# Reshaping a minibinder for a phage head-tail adapter protein

How can a small protein hold a surface that mixes aromatic rings, charged side chains and exposed backbone? Nonpolar groups need a close fit, while polar groups that lose their water need new partners. A site on a phage head-tail adapter protein poses this problem for a 92-residue minibinder. All structures and binding outcomes here are computed, not measured.

Target sequence: MDRSTPITLISETWAPDEYGVNQPTEAEHPAYANVRSVTRAEFFEGGRNGLNPELEFTVFFGDYSGERIVEYNGIRYTVYRTYQGRNDTIELYTERREGNG

Starting binder: SPELRRKVVEFLNKEPVLDELENFLKSLPGVEVERLSEGQVVGETDDLFVNIIAGALPKQGVYKVLVWFSPIVDGKIEPPDAVVRIYPLKNQ

A model of the two together, with the target as the first chain:
């Protein structure tokens, strides 16, 4: 697996502001990933659940801290599913928040 | 339920490996447990989905556990929050 594509892993923490309204604080962590399109099966299963699956990112498990947002080429994706087999990598299945296509 | 989340977080203080986390989840009433791989276990109740990802990082000499807790509301799995633990590799 060639993990040579730079991405940014982004996590959010929520805390109340001075008015008691929860606001996010973002932390960014650069990583290298292999990037590929989700499979046809993943695309159709996600669509039935109201998701728009688009990309799979594979990163080192040591670099992943449960971030829910991936930024790639200036576009943000939301991680909706993860998978880790036996290797020291983790697969992040993501959707881009777009209108229907 | 908040009770399941609390129990899992407290159990993480024992620095468990994934097999121990799987057995712990199986010991809890009302939790449906599935081992998806050597590195991943999921658990589900009426109101919470738990995704546990864990493995050794031998070069760093540590074991890493990541748990996503996703509320289930009206049959839909909501966005998760994460708990991460890292502890030294050794006999448990």
């Amino acid at each position: 697996m060639d993990r040579s594509t730079p991405i940014t892993l982004i996590s959010e923490t929520w805390a109340p502001d001075e008015y008691g309204v929860n606001q996010p604080t973002e932390a960014e962590h650069p990583a290298y990933a292999n990037v590929r399109s989700v499979t046809r099966a993943e695309f159709f299963e996600g669509g039935r659940n109201g998701l728009n699956p688009e990309l799979e990112f594979t990163v080192f498990f040591g670099d992943y801290s449960g971030e829910r947002i991936v930024e790639y080429n200036g576009i943000r994706y939301t991680v909706y599913r993860t998978y880790q087999g036996r290797n020291d990598t983790i697969e992040l299945y993501t959707e881009r928040r777009e209108g229907n296509g | 339920s908040p009770e399941l989340r609390r129990k899992v977080v407290e159990f993480l203080n024992k620095e468990p490996v994934l097999d121990e986390l799987e057995n712990f989840l199986k010991s809890l009433p009302g939790v449906e447990v599935e081992r998806l791989s050597e590195g991943q276990v999921v658990g589900e109740t009426d109101d919470l989905f738990v995704n546990i990802i864990a493995g050794a990082l031998p070069k760093q000499g540590v074991y890493k556990v990541l748990v996503w807790f996703s509320p289930i509301v009206d049959g839909k799995i909501e966005p998760p929050d994460a708990v991460v633990r890292i502890y030294p590799l050794k006999n448990q």

Each step makes replacements in the best design so far and is compared with it. Changes carry forward only where stated.

## Step 1: K64P

Problem: Is predicted binding tighter or looser after K64P?

Solution: Looser. The binder's K64, on strand 4, lies against target F61 and hydrogen-bonds to the backbone of target F61, G62 and Y64. With proline, no reliable complex emerges. Proline cannot donate those bonds and may also distort the strand.

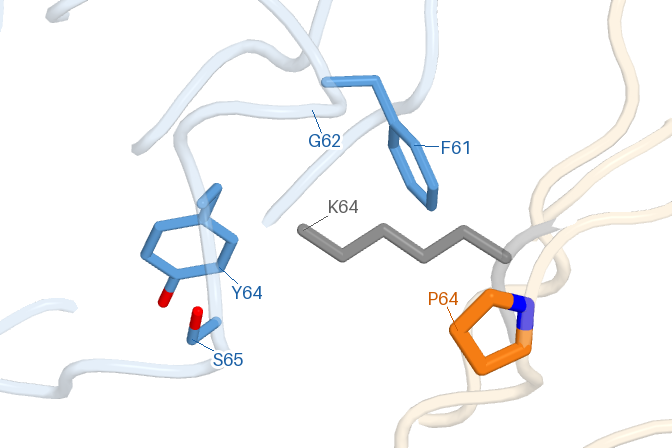
K64P beside target F61, G62 and Y64, with the old side chain gray, the new one orange and target residues blue. Throughout, dashed lines are the polar contacts of just the one model drawn; the text counts only contacts that most of the models share.

## Step 2: Q40L/L66Y

Problem: Does Q40L/L66Y impair predicted binding?

Solution: Yes, and the binder's placement becomes uncertain. Its Q40, on strand 2, hydrogen-bonds to the backbone of target T82 and Q84, which leucine's side chain cannot do. Its L66, on strand 4, rests against target Y64, S65 and G66, where tyrosine may be too bulky. Either replacement could be responsible.

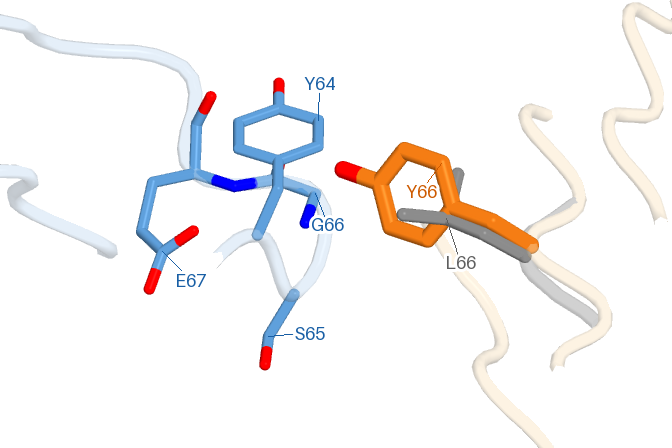
L66Y, overlaid on the earlier pose, near target Y64, S65 and G66.

## Step 3: L66I/W68Q

Problem: Before ordering L66I/W68Q, should we expect it to hurt binding?

Solution: No, it is predicted to help, and both replacements carry forward. On strand 4, I66 trades contact with target G66 for F61. The binder's W68 covered target G66, R68, V79 and T82. The smaller Q68 gives up that packing, keeps a bond to the G66 backbone and adds one to target Y64. Binder R85 also gains a bond to the target's S65 backbone. A polar group may suit position 68, but this pair cannot apportion credit.

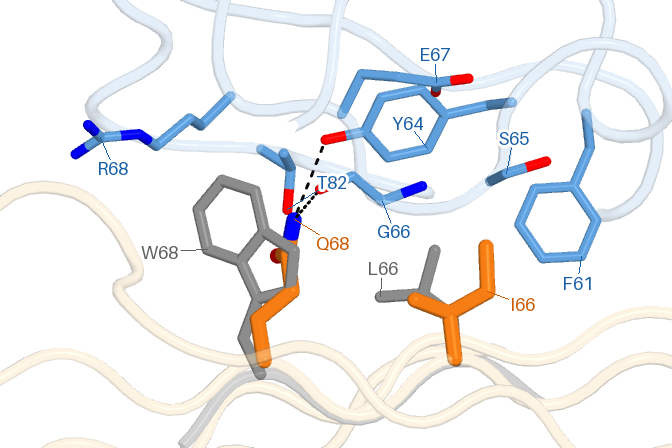
L66I/W68Q with target F61, Y64, G66, R68 and T82.

## Step 4: E38Q/I66V

Problem: Predict the consequence of E38Q/I66V for target engagement.

Solution: Probably much weaker engagement, with no dependable pose. The binder's loop residue E38 only grazes target N87, whereas I66 nestles against target F61, Y64 and S65. Valine may be too short there, though the lost charge at 38 could also matter.

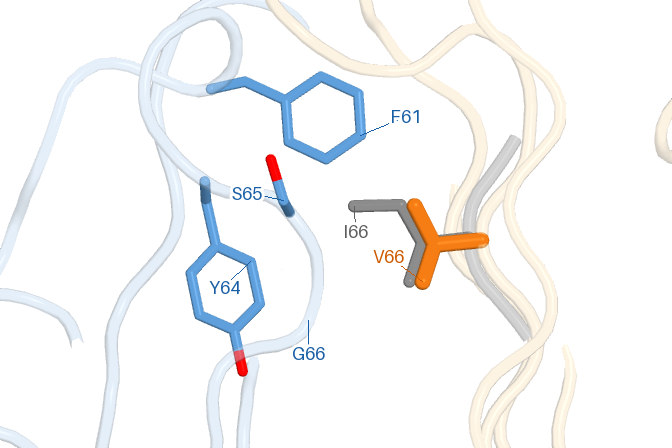
I66V, overlaid on the earlier pose, near target F61, Y64 and S65.

## Step 5: K64W

Problem: Does K64W tighten or loosen modelled binding?

Solution: It loosens it greatly, leaving the pose unresolved. The binder's K64 touches target F61 and bonds to the G62 and Y64 backbone. Tryptophan, like proline, lacks lysine's flexible reach and amino tip, which suggests that this spot needs a slender hydrogen-bond donor.

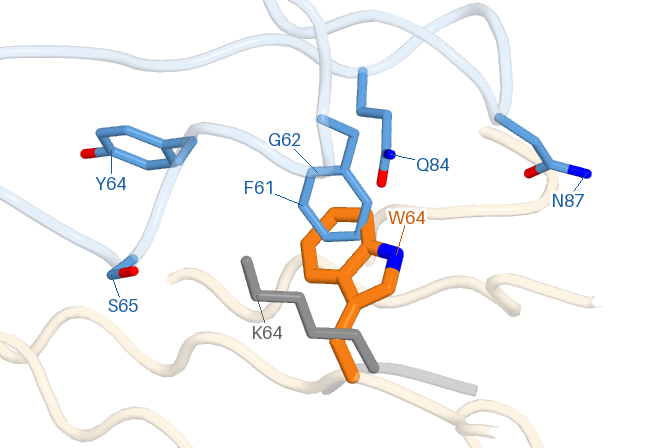
K64W, overlaid on the earlier pose, near target F61, G62 and Y64.

## Step 6: R85D

Problem: Is R85D predicted to impair binding?

Solution: Yes. The binder's R85, on strand 5, lies along target S65 and bonds to its backbone. Aspartate hardly reaches S65, and binder K64 loses its bond to target G62. A short, acidic side chain seems poorly suited here.

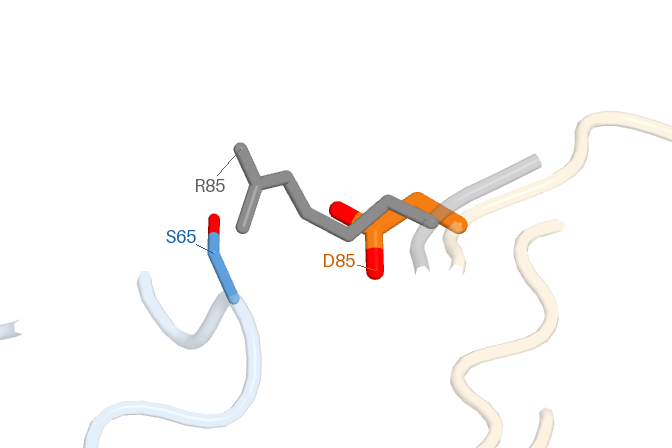
R85D beside target S65.

## Step 7: L36R

Problem: Would ordering L36R mean a cost in predicted binding?

Solution: No, it is essentially neutral. On strand 1, binder L36 only brushes target Y83, and arginine brings a positive charge near target R81. Elsewhere, binder R85 loses target S65, while V84 picks it up and L57 reaches target F60. These shifts may offset one another.

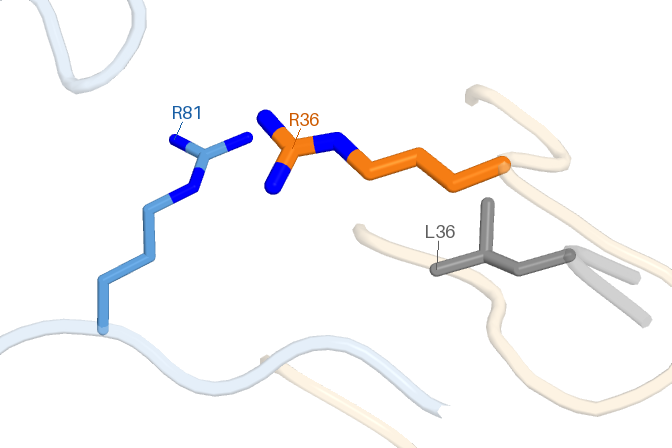
L36R near target R81.

## Step 8: Q40M

Problem: Predict how Q40M affects target engagement.

Solution: Probably much weaker engagement, without a credible docked structure. Methionine is about as long as glutamine but lacks the amide that bonds to the backbone of target T82 and Q84. Size alone appears insufficient.

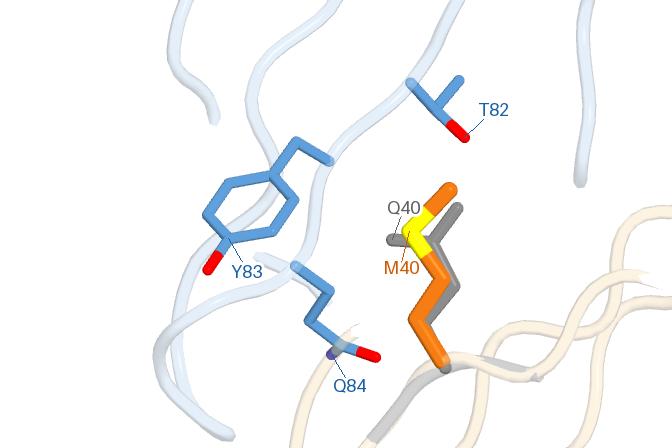
Q40M, overlaid on the earlier pose, near target T82, Y83 and Q84.

## Step 9: N51Y

Problem: Should we expect tighter or looser binding after N51Y?

Solution: Far looser in the prediction. The binder's N51, on strand 3, hydrogen-bonds to target T82, and the variant finds no trustworthy pose. Tyrosine can also form hydrogen bonds, but its ring probably holds the hydroxyl too far out.

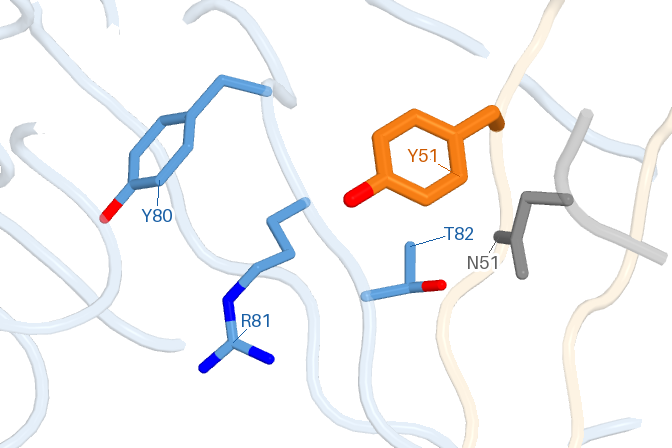
N51Y near target Y80, R81 and T82.

## Step 10: R85M

Problem: Does R85M impair modelled binding?

Solution: No, it improves it, and carries forward. Methionine gives up the bond to the target's S65 backbone but still lies against that residue, and binder L57 gains contact with target F60. Together with R85D, this suggests that position 85 benefits from length and needs no charge.

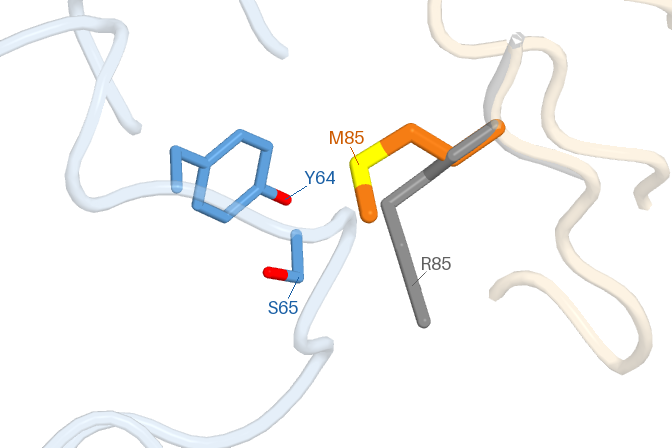
R85M near target Y64 and S65, with the old binder overlaid on the new pose.

## Step 11: Q40F/Q60F

Problem: Before ordering Q40F/Q60F, should we expect binding to suffer?

Solution: Yes, predicted binding suffers badly, and no clear pose remains. Phenylalanine at 40 cannot make glutamine's bonds to the backbone of target T82 and Q84. The binder's loop residue Q60, which touches target F60, changes too, so neither effect is isolated.

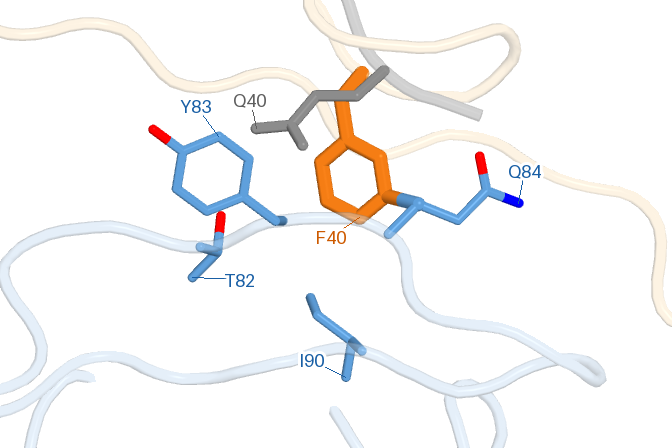
Q40F near target T82, Y83, Q84 and I90.

## Step 12: Q40R

Problem: Predict what Q40R does to target engagement.

Solution: Probably much weaker engagement, with uncertain docking. Arginine donates hydrogen bonds, but it is longer than glutamine and cannot accept them. The backbone of target T82 and Q84 seems to require the amide's particular geometry.

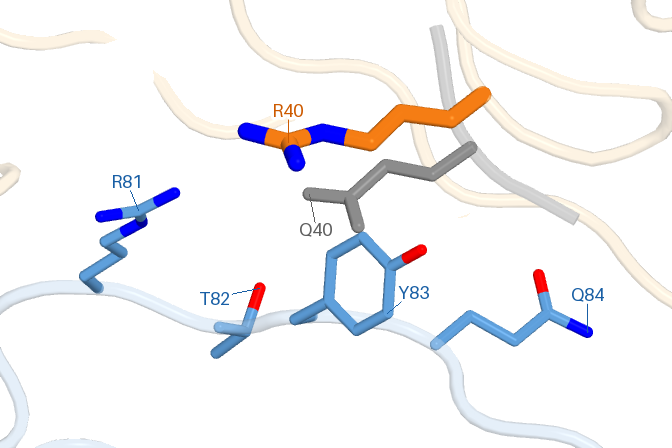
Q40R near target R81, T82, Y83 and Q84.

## Step 13: Q40L

Problem: Is computed binding tighter or looser with Q40L alone?

Solution: Far looser, with no settled pose. Leucine presumably leaves the backbone of target T82 and Q84 without a partner. This replacement could explain the loss in step 2, so L66Y remains unjudged.

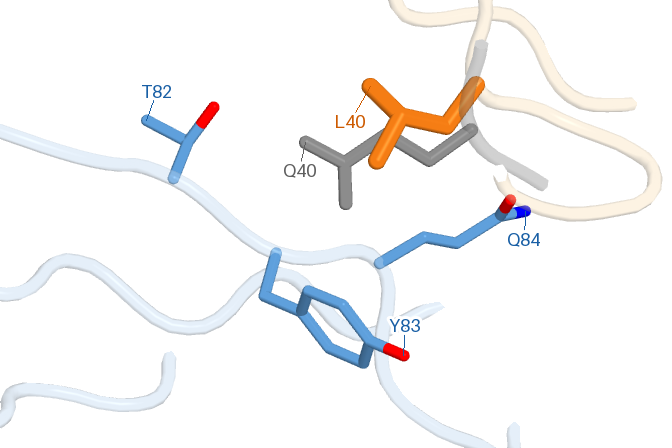
Q40L beside target T82, Y83 and Q84.

## Step 14: E44L

Problem: Does E44L impair predicted binding?

Solution: Yes, severely, and the complex is no longer modelled reliably. The binder's E44, on strand 2, has no persistent contact with the target, so contacts do not explain the loss. An effect on the binder's fold or charge is possible.

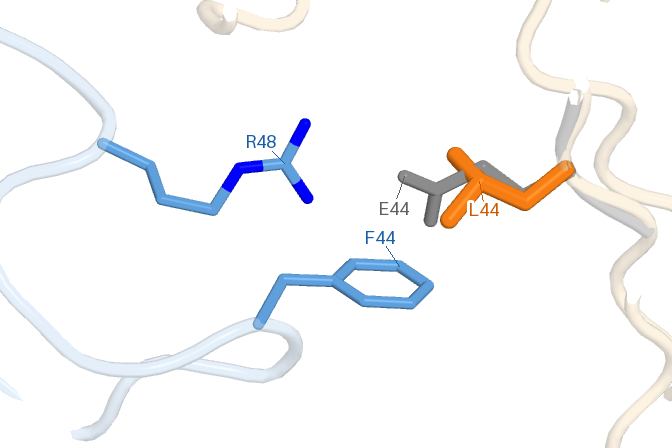
E44L, overlaid on the earlier pose, with target F44 and R48.

## Step 15: F49L/Q60E

Problem: If we order F49L/Q60E, is binding expected to suffer?

Solution: Yes, predicted binding drops. Position 49, on strand 3, has no lasting target contact before or after. Glutamate at 60 loses glutamine's contact with target F60, and binder L57 loses target F60 and F61. A charge beside this aromatic patch may be unwelcome, but F49L could contribute.

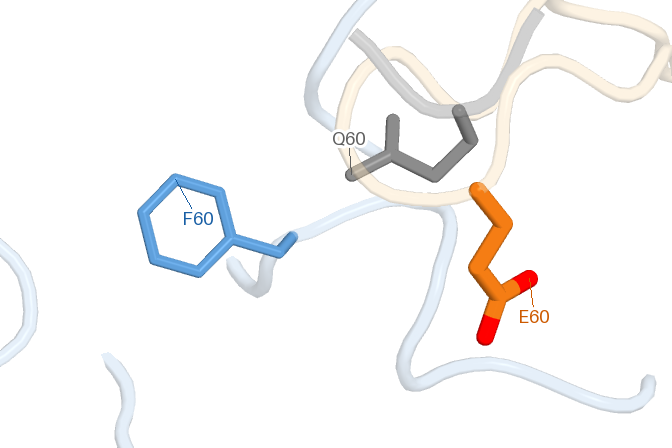
Q60E near target F60.

## Step 16: F49W

Problem: Predict the effect of F49W on target engagement.

Solution: Probably no real change. Neither ring makes sustained contact with the target, which may be why the larger one is tolerated.

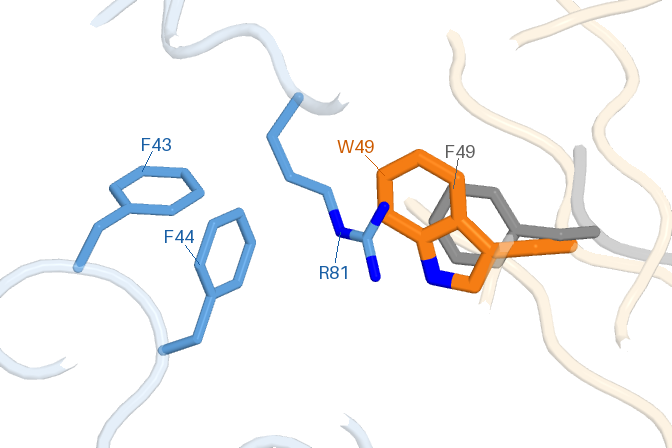
F49W with target F43, F44 and R81.

## Step 17: I66L

Problem: Does I66L make predicted binding tighter or looser?

Solution: Tighter, and it carries forward. The restored leucine keeps target F61 and Y64 but lets go of S65. Binder S37 shifts its bond from the backbone of target Q84 to the side chain, G39 replaces A54 as a backbone partner for Q84, and Q40 meets target Y83. Leucine's branching may seat the sheet better. This hints that W68Q drove the gain in step 3, although the background now differs.

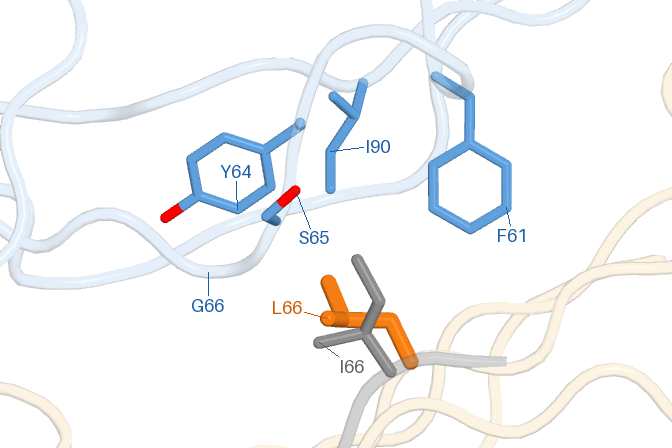
I66L with target F61, Y64, S65 and I90.

## Step 18: S37G

Problem: Is S37G expected to impair binding?

Solution: No, predicted binding stays about the same. Glycine, on strand 1, loses serine's hydrogen bond to target Q84, but the backbone of binder A54 bonds to Q84 again, perhaps compensating.

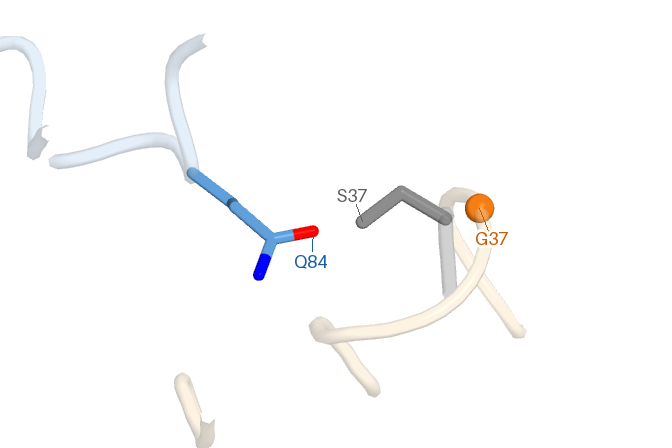
S37G beside target Q84.

## Step 19: G55L

Problem: Before G55L goes on order, is it predicted to hurt binding?

Solution: Yes, considerably. The binder's G55, on strand 3, scarcely meets target F61. Leucine contacts target F61 and D88, but binder L57 loses target F60 and F61, and I77 loses target R81. The added bulk probably props the surfaces apart.

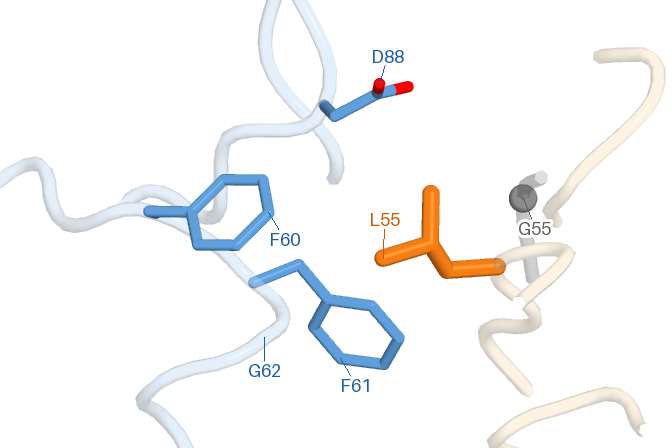
G55L among target F60, F61, G62 and D88.

## The resulting design

The best design overall comes from step 17 and differs from the start by W68Q/R85M. Its interface is modelled with confidence, and its predicted binding is far better.

Final binder: SPELRRKVVEFLNKEPVLDELENFLKSLPGVEVERLSEGQVVGETDDLFVNIIAGALPKQGVYKVLVQFSPIVDGKIEPPDAVVMIYPLKNQ

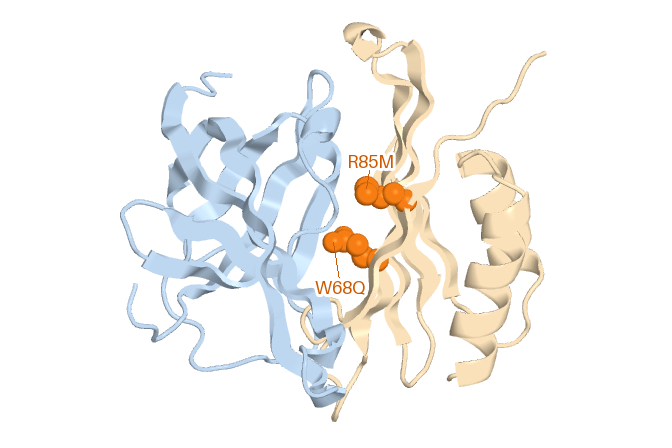
The final complex, with the target pale blue, the binder pale orange and side chains that differ from the start as orange spheres.

## What this target wants

The predictions favor well-placed polar side chains. Binder Q40 bonds to the backbone of target T82 and Q84, N51 to target T82, and K64 to the backbone of target F61 and Y64. Every tested replacement at these positions comes with weaker predicted binding. Glutamine appears preferable to tryptophan at 68, where it finally bonds to target T82, though that change is never tested alone.

Around these bonds, the predictions favor aliphatic packing: leucine at 66 against target F61 and Y64, and methionine at 85 against target S65. Binder I53 and L57, both untested, also cover target F61. Positions 36, 37 and 49 tolerate the single replacements tried.

The predictions argue against losing the amide at 40, putting a ring at 51 or 64, adding bulk at 55, placing aspartate at 85, or exchanging the binder's E44 for leucine.